# Designing a nanobody against a DUF7455 domain-containing protein

Target, a DUF7455 domain-containing protein from an Actinomycetota bacterium: MQEVTETEQEVTASSSQTAPLTAGDRCDSCGAQAYVRATLVFGELLFCLHHATLNKEALAANTLHWHDESDKLLAR

Starting nanobody (both chains are numbered sequentially): QVQLQESGGGLVQAGGSLRLSCVASGRTISDNIMVWFRQAPGKERKFVAAINSGGTAYAESVKGRFTISRDNAKNTVHLQMNSLKPEDTAVYYCHSRDLYTYAMYWGKGTQVTVSS

Here is the predicted structure of the unmutated complex.
């Protein structure tokens, strides 16, 4: 065994890590529209920009991918 | 459809312990992510801990002091809070999200007050 052996890769969170967020996606903290998806090993959390900012550092050690669409707010 | 009810909050001296419970009714929570948030007076709601069948995550400020666990037989999530500090004073909210249906549920919150 000379290389990392992957078990059969089901779709990991990677195919959904960058999926667009819509108005139907709600912040797990407060229920407002989510603009950020934090992908964890075991799932994901969704945040509005405010709660994303508050929780980014606290979640950093657990986050595989941080998908941020806050540009939609700023570019308007 | 899921209903969440928190309990176990109260007044405790600094250094003490409390165990919060969040009982889910309606459907099993085994396929959900379960999350504790807290909101201190005059502050915003912040992440505390999360659990599902694949693992747990903790905010840095509570790591080593709080333990999240799940009791599948009772469809309940617990937050064991040890070495409590006044800065842990907050309303603690239980949250559930079904990863397949996208349905979201919140409890009403339970007050934890840590006096010095």
């Amino acid at each position: 065994m000379q290389e990392v052996t992957e078990t059969e890769q089901e779709v990991t969170a990677s195919s959904s890590q960058t999926a667009p967020l819509t108005a139907g996606d709600r912040c797990d903290s407060c229920g407002a529209q989510a603009y950020v998806r934090a992908t964890l090993v075991f799932g994901e959390l969704l945040f509005c920009l405010h709660h994303a900012t508050l929780n980014k550092e606290a979640l950093a050690a657990n986050t595989l991918h941080w998908h941020d669409e806050s540009d939609k707010l700023l570019a308007r | 459809q899921v209903q969440l009810q928190e309990s176990g909050g109260g007044l405790v001296q600094a250094g003490g312990s409390l165990r919060l419970s969040c009982v889910a009714s309606g459907r099993t929570i085994s396929d959900n992510i379960m999350v504790w948030f807290r909101q201190a007076p005059g502050k915003e709601r912040k992440f505390v801990a999360a659990i599902n069948s694949g693992g747990t995550a903790y905010a840095e400020s509570v790591k080593g002091r709080f333990t999240i666990s799940r009791d599948n037989a009772k469809n309940t999530v617990h937050l064991q809070m040890n070495s409590l500090k006044p800065e842990d004073t907050a309303v603690y909210y239980c949250h559930s999200r079904d990863l397949y249906t996208y349905a979201m549920y919140w409890g009403k919150g339970t007050q934890v007050t840590v006096s010095s």

All structures and substitution effects here come from computation, not measurement.

## Design 1

Problem: Characterise the predicted binding outcome of A59→W + R97→K.

Solution: Improved binding is predicted. In CDR2, alanine only grazes target A58, whereas tryptophan rests against it and hydrogen-bonds to target E57. In CDR3, K97 keeps arginine's salt bridge to target D28. The added helix contacts may explain the gain, and both substitutions carry forward.

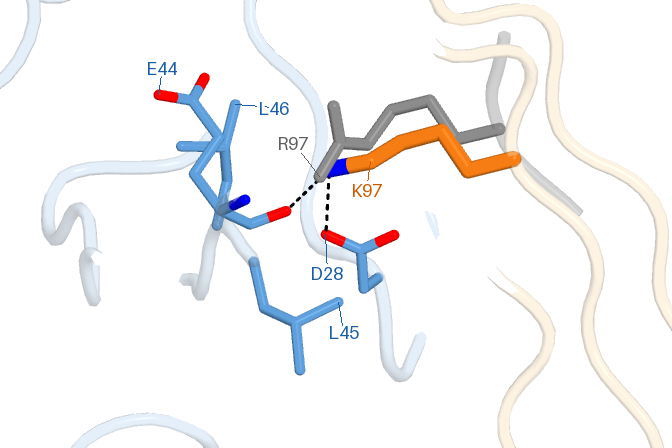
R97→K near target D28 and E44, with the old side chain gray, the new one orange and target residues blue. In every panel, a dashed line is a polar contact in that particular model; the text goes by what most predictions agree on, which may be fewer bonds.

## Design 2

Problem: What does V35→F + G55→M do to predicted binding?

Solution: It weakens binding greatly, and no reliable complex is modelled. The original residues only brush target L45 and F42, respectively. Added bulk may not fit, but either substitution could be responsible.

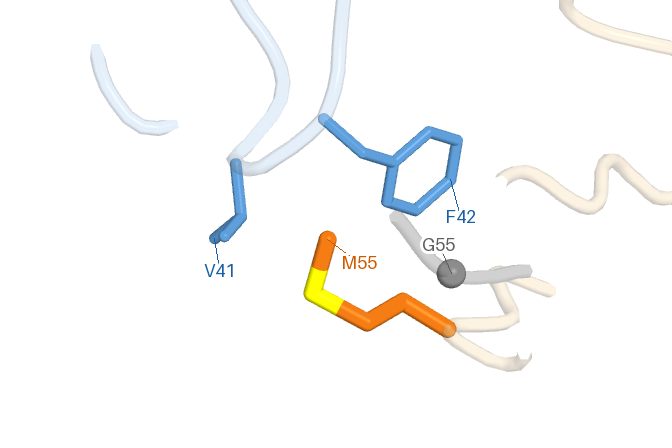
G55→M beside target V41 and F42.

## Design 3

Problem: Is the nanobody predicted to bind better with V35→Y + Y58→L?

Solution: No, far worse, with no dependable binding pose. Y58 bonds to target N62 through its backbone, which leucine could also do. Suspicion therefore falls on another ring at CDR1 position 35.

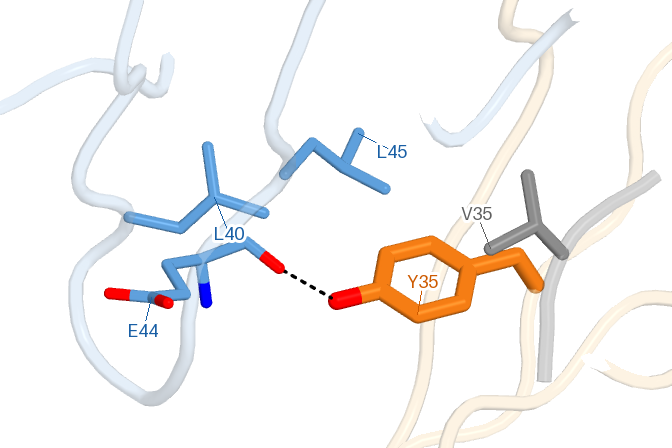
V35→Y near target L40, E44 and L45.

## Design 4

Problem: Does the A50→G + H95→L variant enhance predicted binding?

Solution: No, it reduces it. Glycine lacks the methyl group that meets target F42. In CDR3, histidine hydrogen-bonds to both the side chain and backbone of target D28, while nonpolar leucine makes no lasting contact. Both losses plausibly matter.

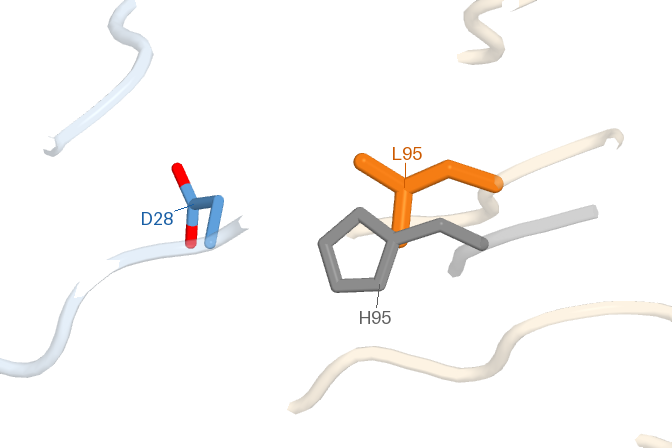
H95→L beside target D28.

## Design 5

Problem: Might Y58→T + W59→Y be expected to bind more poorly?

Solution: Yes, much poorer binding is expected. T58 touches target F42 and N62 but lacks the backbone bond to N62. Y59 loses the bond to target E57 and scarcely reaches A58, suggesting a looser hold on the helix.

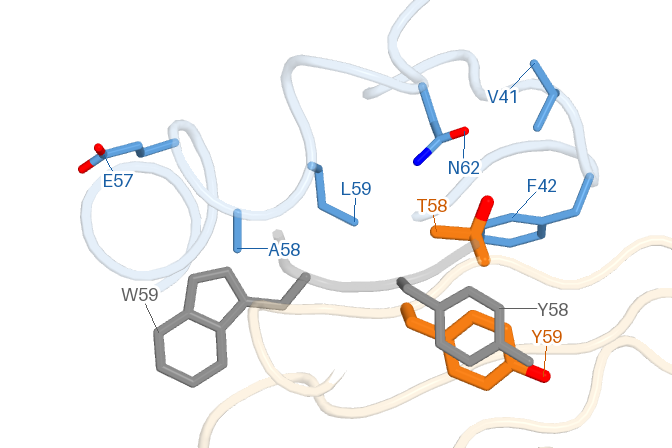
Y58→T + W59→Y near target F42, E57, A58 and N62.

## Design 6

Problem: Suppose I33→W + Y102→F were present. Would predicted binding become poorer?

Solution: Yes, poorer. In CDR1, W33 extends isoleucine's contacts with target F42 and L45 to L40, G43 and E44. However, F102 lacks the hydroxyl for bonding to target E44, and binder A50 and K97 lose contacts. Wider coverage at one position apparently does not compensate.

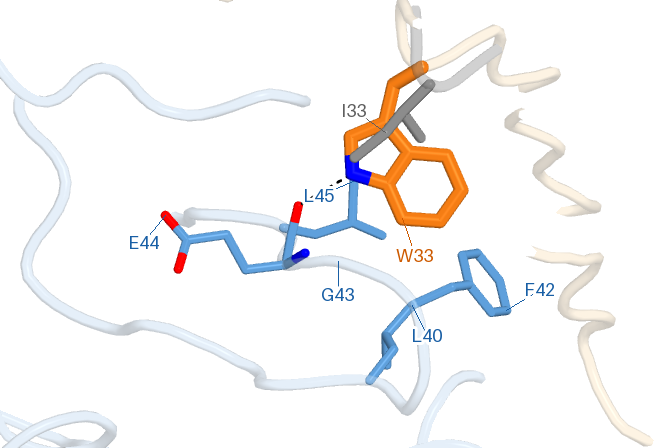
I33→W among target L40, F42, G43, E44 and L45.

## Design 7

Problem: Characterise the predicted binding outcome of I51→F + N52→I + G55→M + H95→N.

Solution: Severely impaired binding is predicted, without a credible complex. Three substitutions enlarge or remove polarity from residues near target F42, including N52, which bonds to its backbone. The fourth replaces the histidine holding target D28. Their effects cannot be separated.

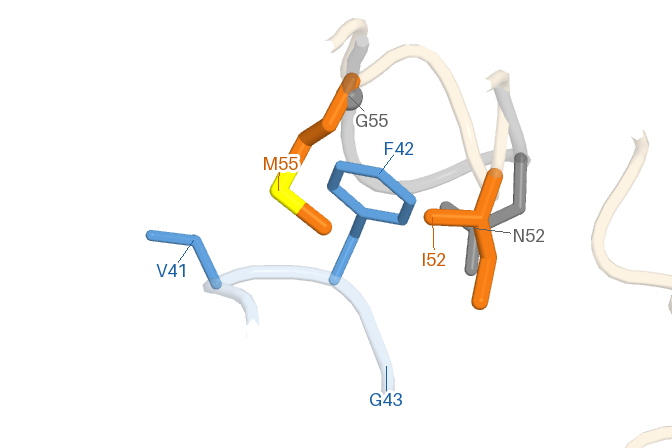
N52→I + G55→M near target V41, F42 and G43, with the variant overlaid on the earlier pose.

## Design 8

Problem: What does G55→E + M104→L do to predicted binding?

Solution: It strengthens it. In CDR2, glutamate reaches across to lie against target F42. In CDR3, leucine keeps methionine's contacts with target R26 and D28 but gives up C27. Framework W106 gains contacts with target D28 and S29, perhaps because leucine lets that loop settle differently. Both substitutions carry forward.

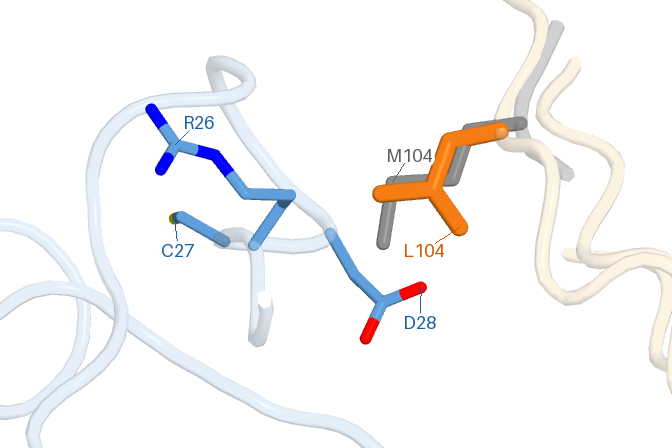
M104→L beside target R26, C27 and D28.

## Design 9

Problem: Is the nanobody predicted to bind better with Y58→T + L104→Q?

Solution: No, worse. This time T58 preserves the backbone bond to target N62. Q104 bonds to the target R26 backbone, but binder W106 loses backbone bonds to target D28 and S29, possibly a costly trade.

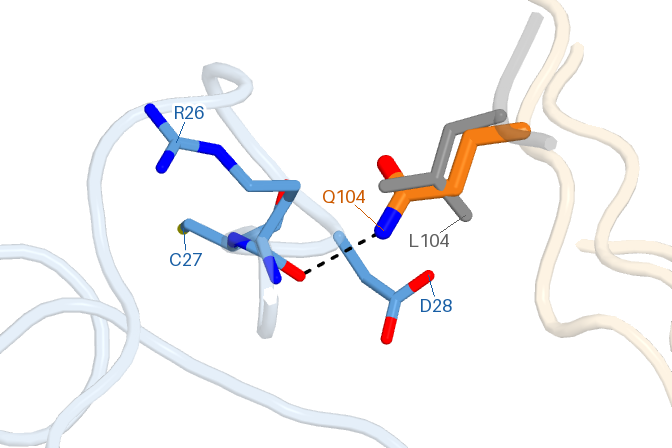
L104→Q beside target R26, C27 and D28.

## Design 10

Problem: Does the N52→Y + E55→M + T56→W + K97→E variant enhance predicted binding?

Solution: No, it reduces it sharply, leaving no trustworthy pose. E97 replaces the salt-bridge partner of target D28 with a like charge. Repulsion is plausible, as is crowding by the three CDR2 substitutions near target F42.

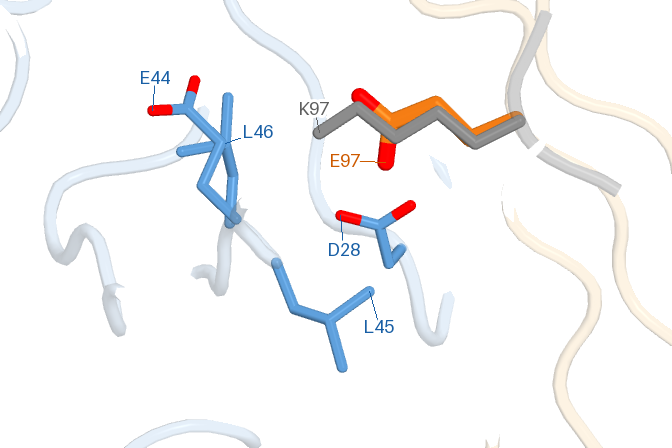
K97→E near target D28 and E44, with the variant overlaid on the earlier pose.

## Design 11

Problem: Might K97→R + L104→M be expected to bind more poorly?

Solution: Yes, poorer binding is expected from these two reversions. Arginine matches lysine's contacts, and methionine regains target C27. Yet binder W106 loses contact with target D28 and its bond to S29, again suggesting that position 104 influences W106.

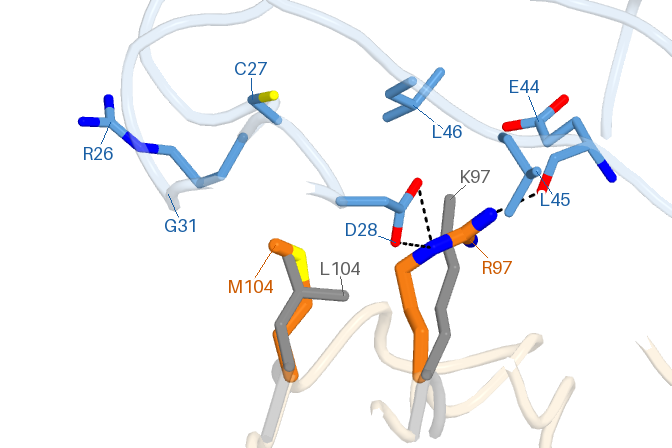
K97→R + L104→M near target R26, C27, D28 and E44.

## Design 12

Problem: Suppose W59→F + L104→Y were present. Would predicted binding become poorer?

Solution: Yes, much poorer. F59 still meets target A58. Y104 trades contact with target D28 for G31, and binder W106 loses its bond to target S29. A ring at 104 may disturb the fit against this loop.

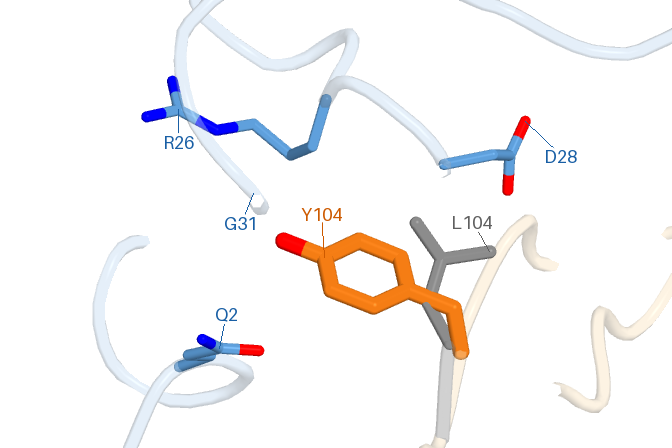
L104→Y near target R26, D28 and G31, with the old binder overlaid on the new pose.

## Design 13

Problem: Characterise the predicted binding outcome of E55→G + T56→P + W59→A + L104→M.

Solution: Greatly impaired binding is predicted, with no convincing pose. Three reversions replace side chains touching target F42, A58 and the D28 loop. Proline may also distort CDR2, though its effect is not isolated.

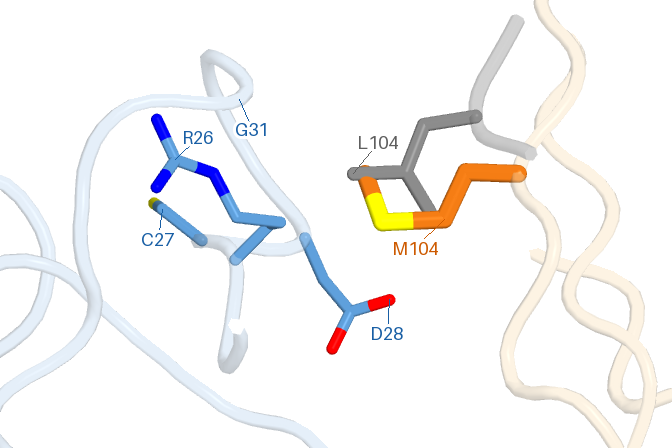
L104→M near target R26, C27, D28 and G31.

## Design 14

Problem: What does T28→S + W59→A do to predicted binding?

Solution: It weakens it. Binder position 28 makes no consistent target contact with either residue. The likelier cause is position 59, where alanine hardly reaches target A58, which tryptophan covers.

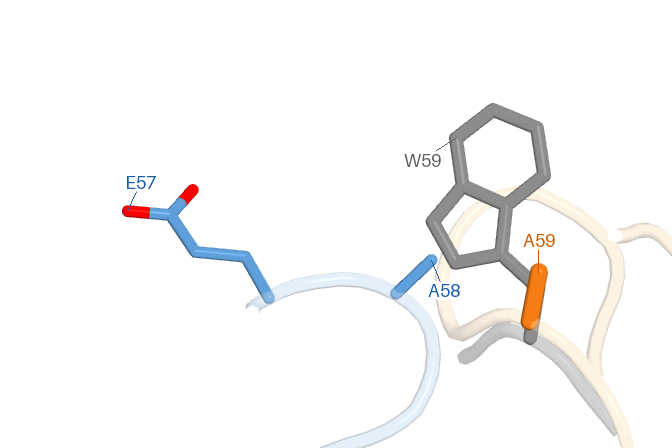
W59→A beside target E57 and A58.

## Design 15

Problem: Is the nanobody predicted to bind better with N52→K + Y58→V + L99→R + Y102→Q?

Solution: Yes, far better. Where Y102 no longer touches the target, glutamine meets target R26 and bonds to its backbone. K52 stays against target F42 without asparagine's backbone bond, and V58 keeps the bond to target N62. Framework E44 gains bonds to target H50 and H51. R99, like leucine, makes no stable contact, although its charge may suit this acidic target. The credit cannot be divided, and all four carry forward.

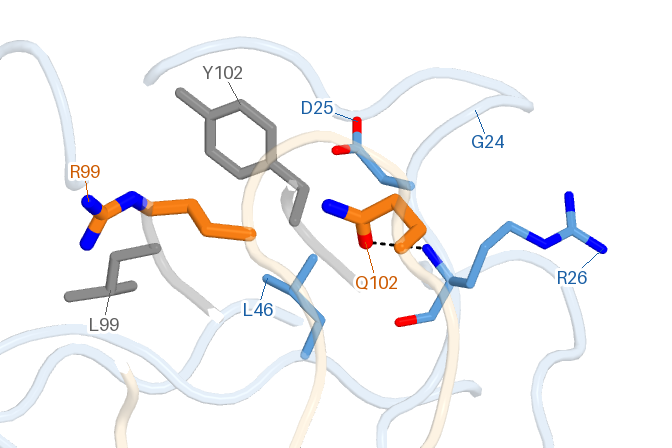
Y102→Q + L99→R near target G24, D25, R26 and L46, with the old binder overlaid on the new pose.

## Design 16

Problem: Does the E55→M + L104→F variant enhance predicted binding?

Solution: No, it reduces it greatly. M55 still touches target F42. F104 adds contacts with target R26 and C27 while losing C30, and binder K97 and Q102 both lose their bonds to the R26 backbone. The ring may push these neighbours aside.

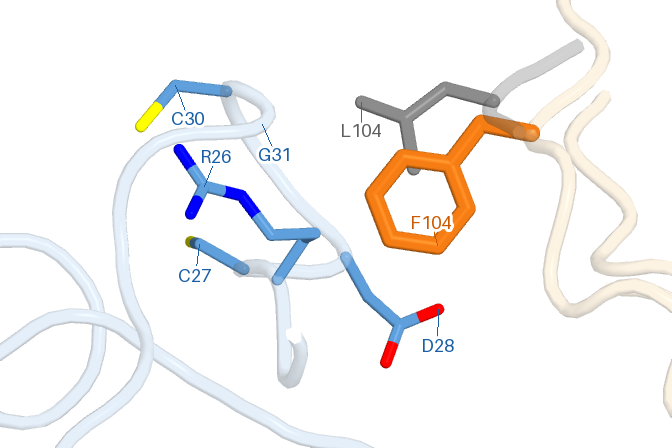
L104→F among target R26, C27, D28, C30 and G31.

## Design 17

Problem: Might K52→N + K97→R + Q102→Y + L104→M be expected to bind more poorly?

Solution: Yes, far poorer binding is expected. N52 regains its bond to the target F42 backbone, R97 keeps the salt bridge, and M104 reaches target R26 and C27. But Y102 loses touch, and both bonds to the target R26 backbone vanish, a possible cause.

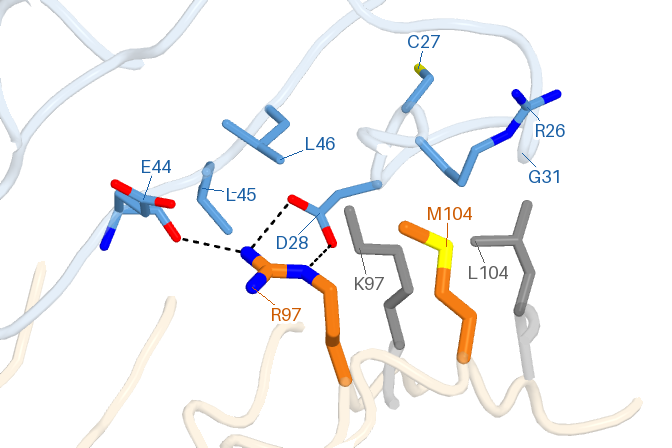
L104→M + K97→R near target R26, C27, D28 and E44.

## Design 18

Problem: Suppose I33→V + V35→I were present. Would predicted binding become poorer?

Solution: Yes, much poorer. Shorter V33 keeps target F42 but loses G43 and E44, while I35 gains contact with target L45. Binder K97 and Q102 again lose their bonds to target R26, suggesting that small CDR1 changes can shift CDR3.

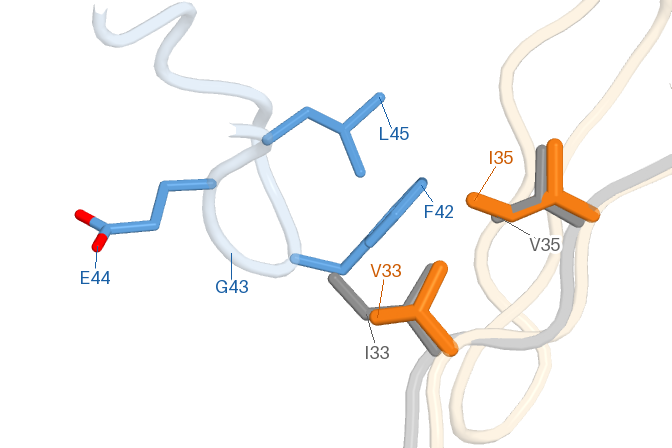
I33→V + V35→I near target F42, G43, E44 and L45.

## What the predictions favor

Design 15 is the best overall, with a confidently modelled interface and far better predicted binding than the start.

Final sequence: QVQLQESGGGLVQAGGSLRLSCVASGRTISDNIMVWFRQAPGKERKFVAAIKSGETAVWESVKGRFTISRDNAKNTVHLQMNSLKPEDTAVYYCHSKDRYTQALYWGKGTQVTVSS

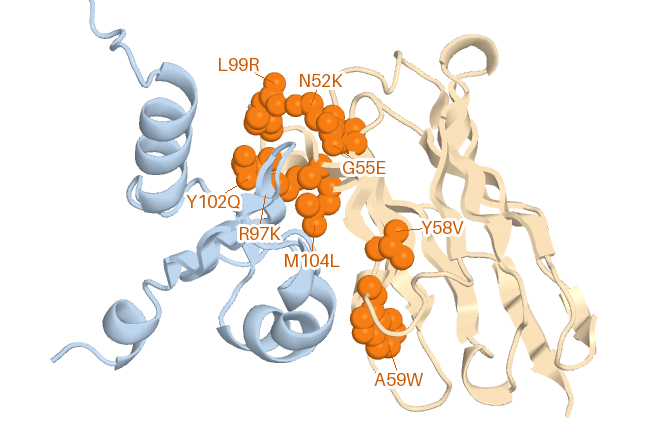
The final complex, with the target pale blue, the binder pale orange and side chains that differ from the start as orange spheres.

At the target loop from R26 to G31, the predictions favor polar partners in CDR3: H95 and positively charged K97 for D28, and K97 and Q102 for the R26 backbone. Medium-sized, nonpolar L104 fits alongside, while framework R45 and W106 meet target S29.

Target F42 is surrounded by binder I33, A50, K52, E55 and A57, so both small nonpolar groups and long charged side chains serve there. Along the target's helical stretch, the predictions favor large, aromatic W59 and F47 against A58, acidic binder E44 for H50 and H51, and basic binder K46 for E57. Position 58 holds target N62 through its backbone.

The predictions argue against more bulk at binder position 35, methionine at 55, replacing I33, H95 or W59, an acid at 97, and rings at 104. Every design combines substitutions, so these preferences are inferences. Extra contacts at one residue repeatedly accompany poorer predicted binding when other binder residues lose theirs.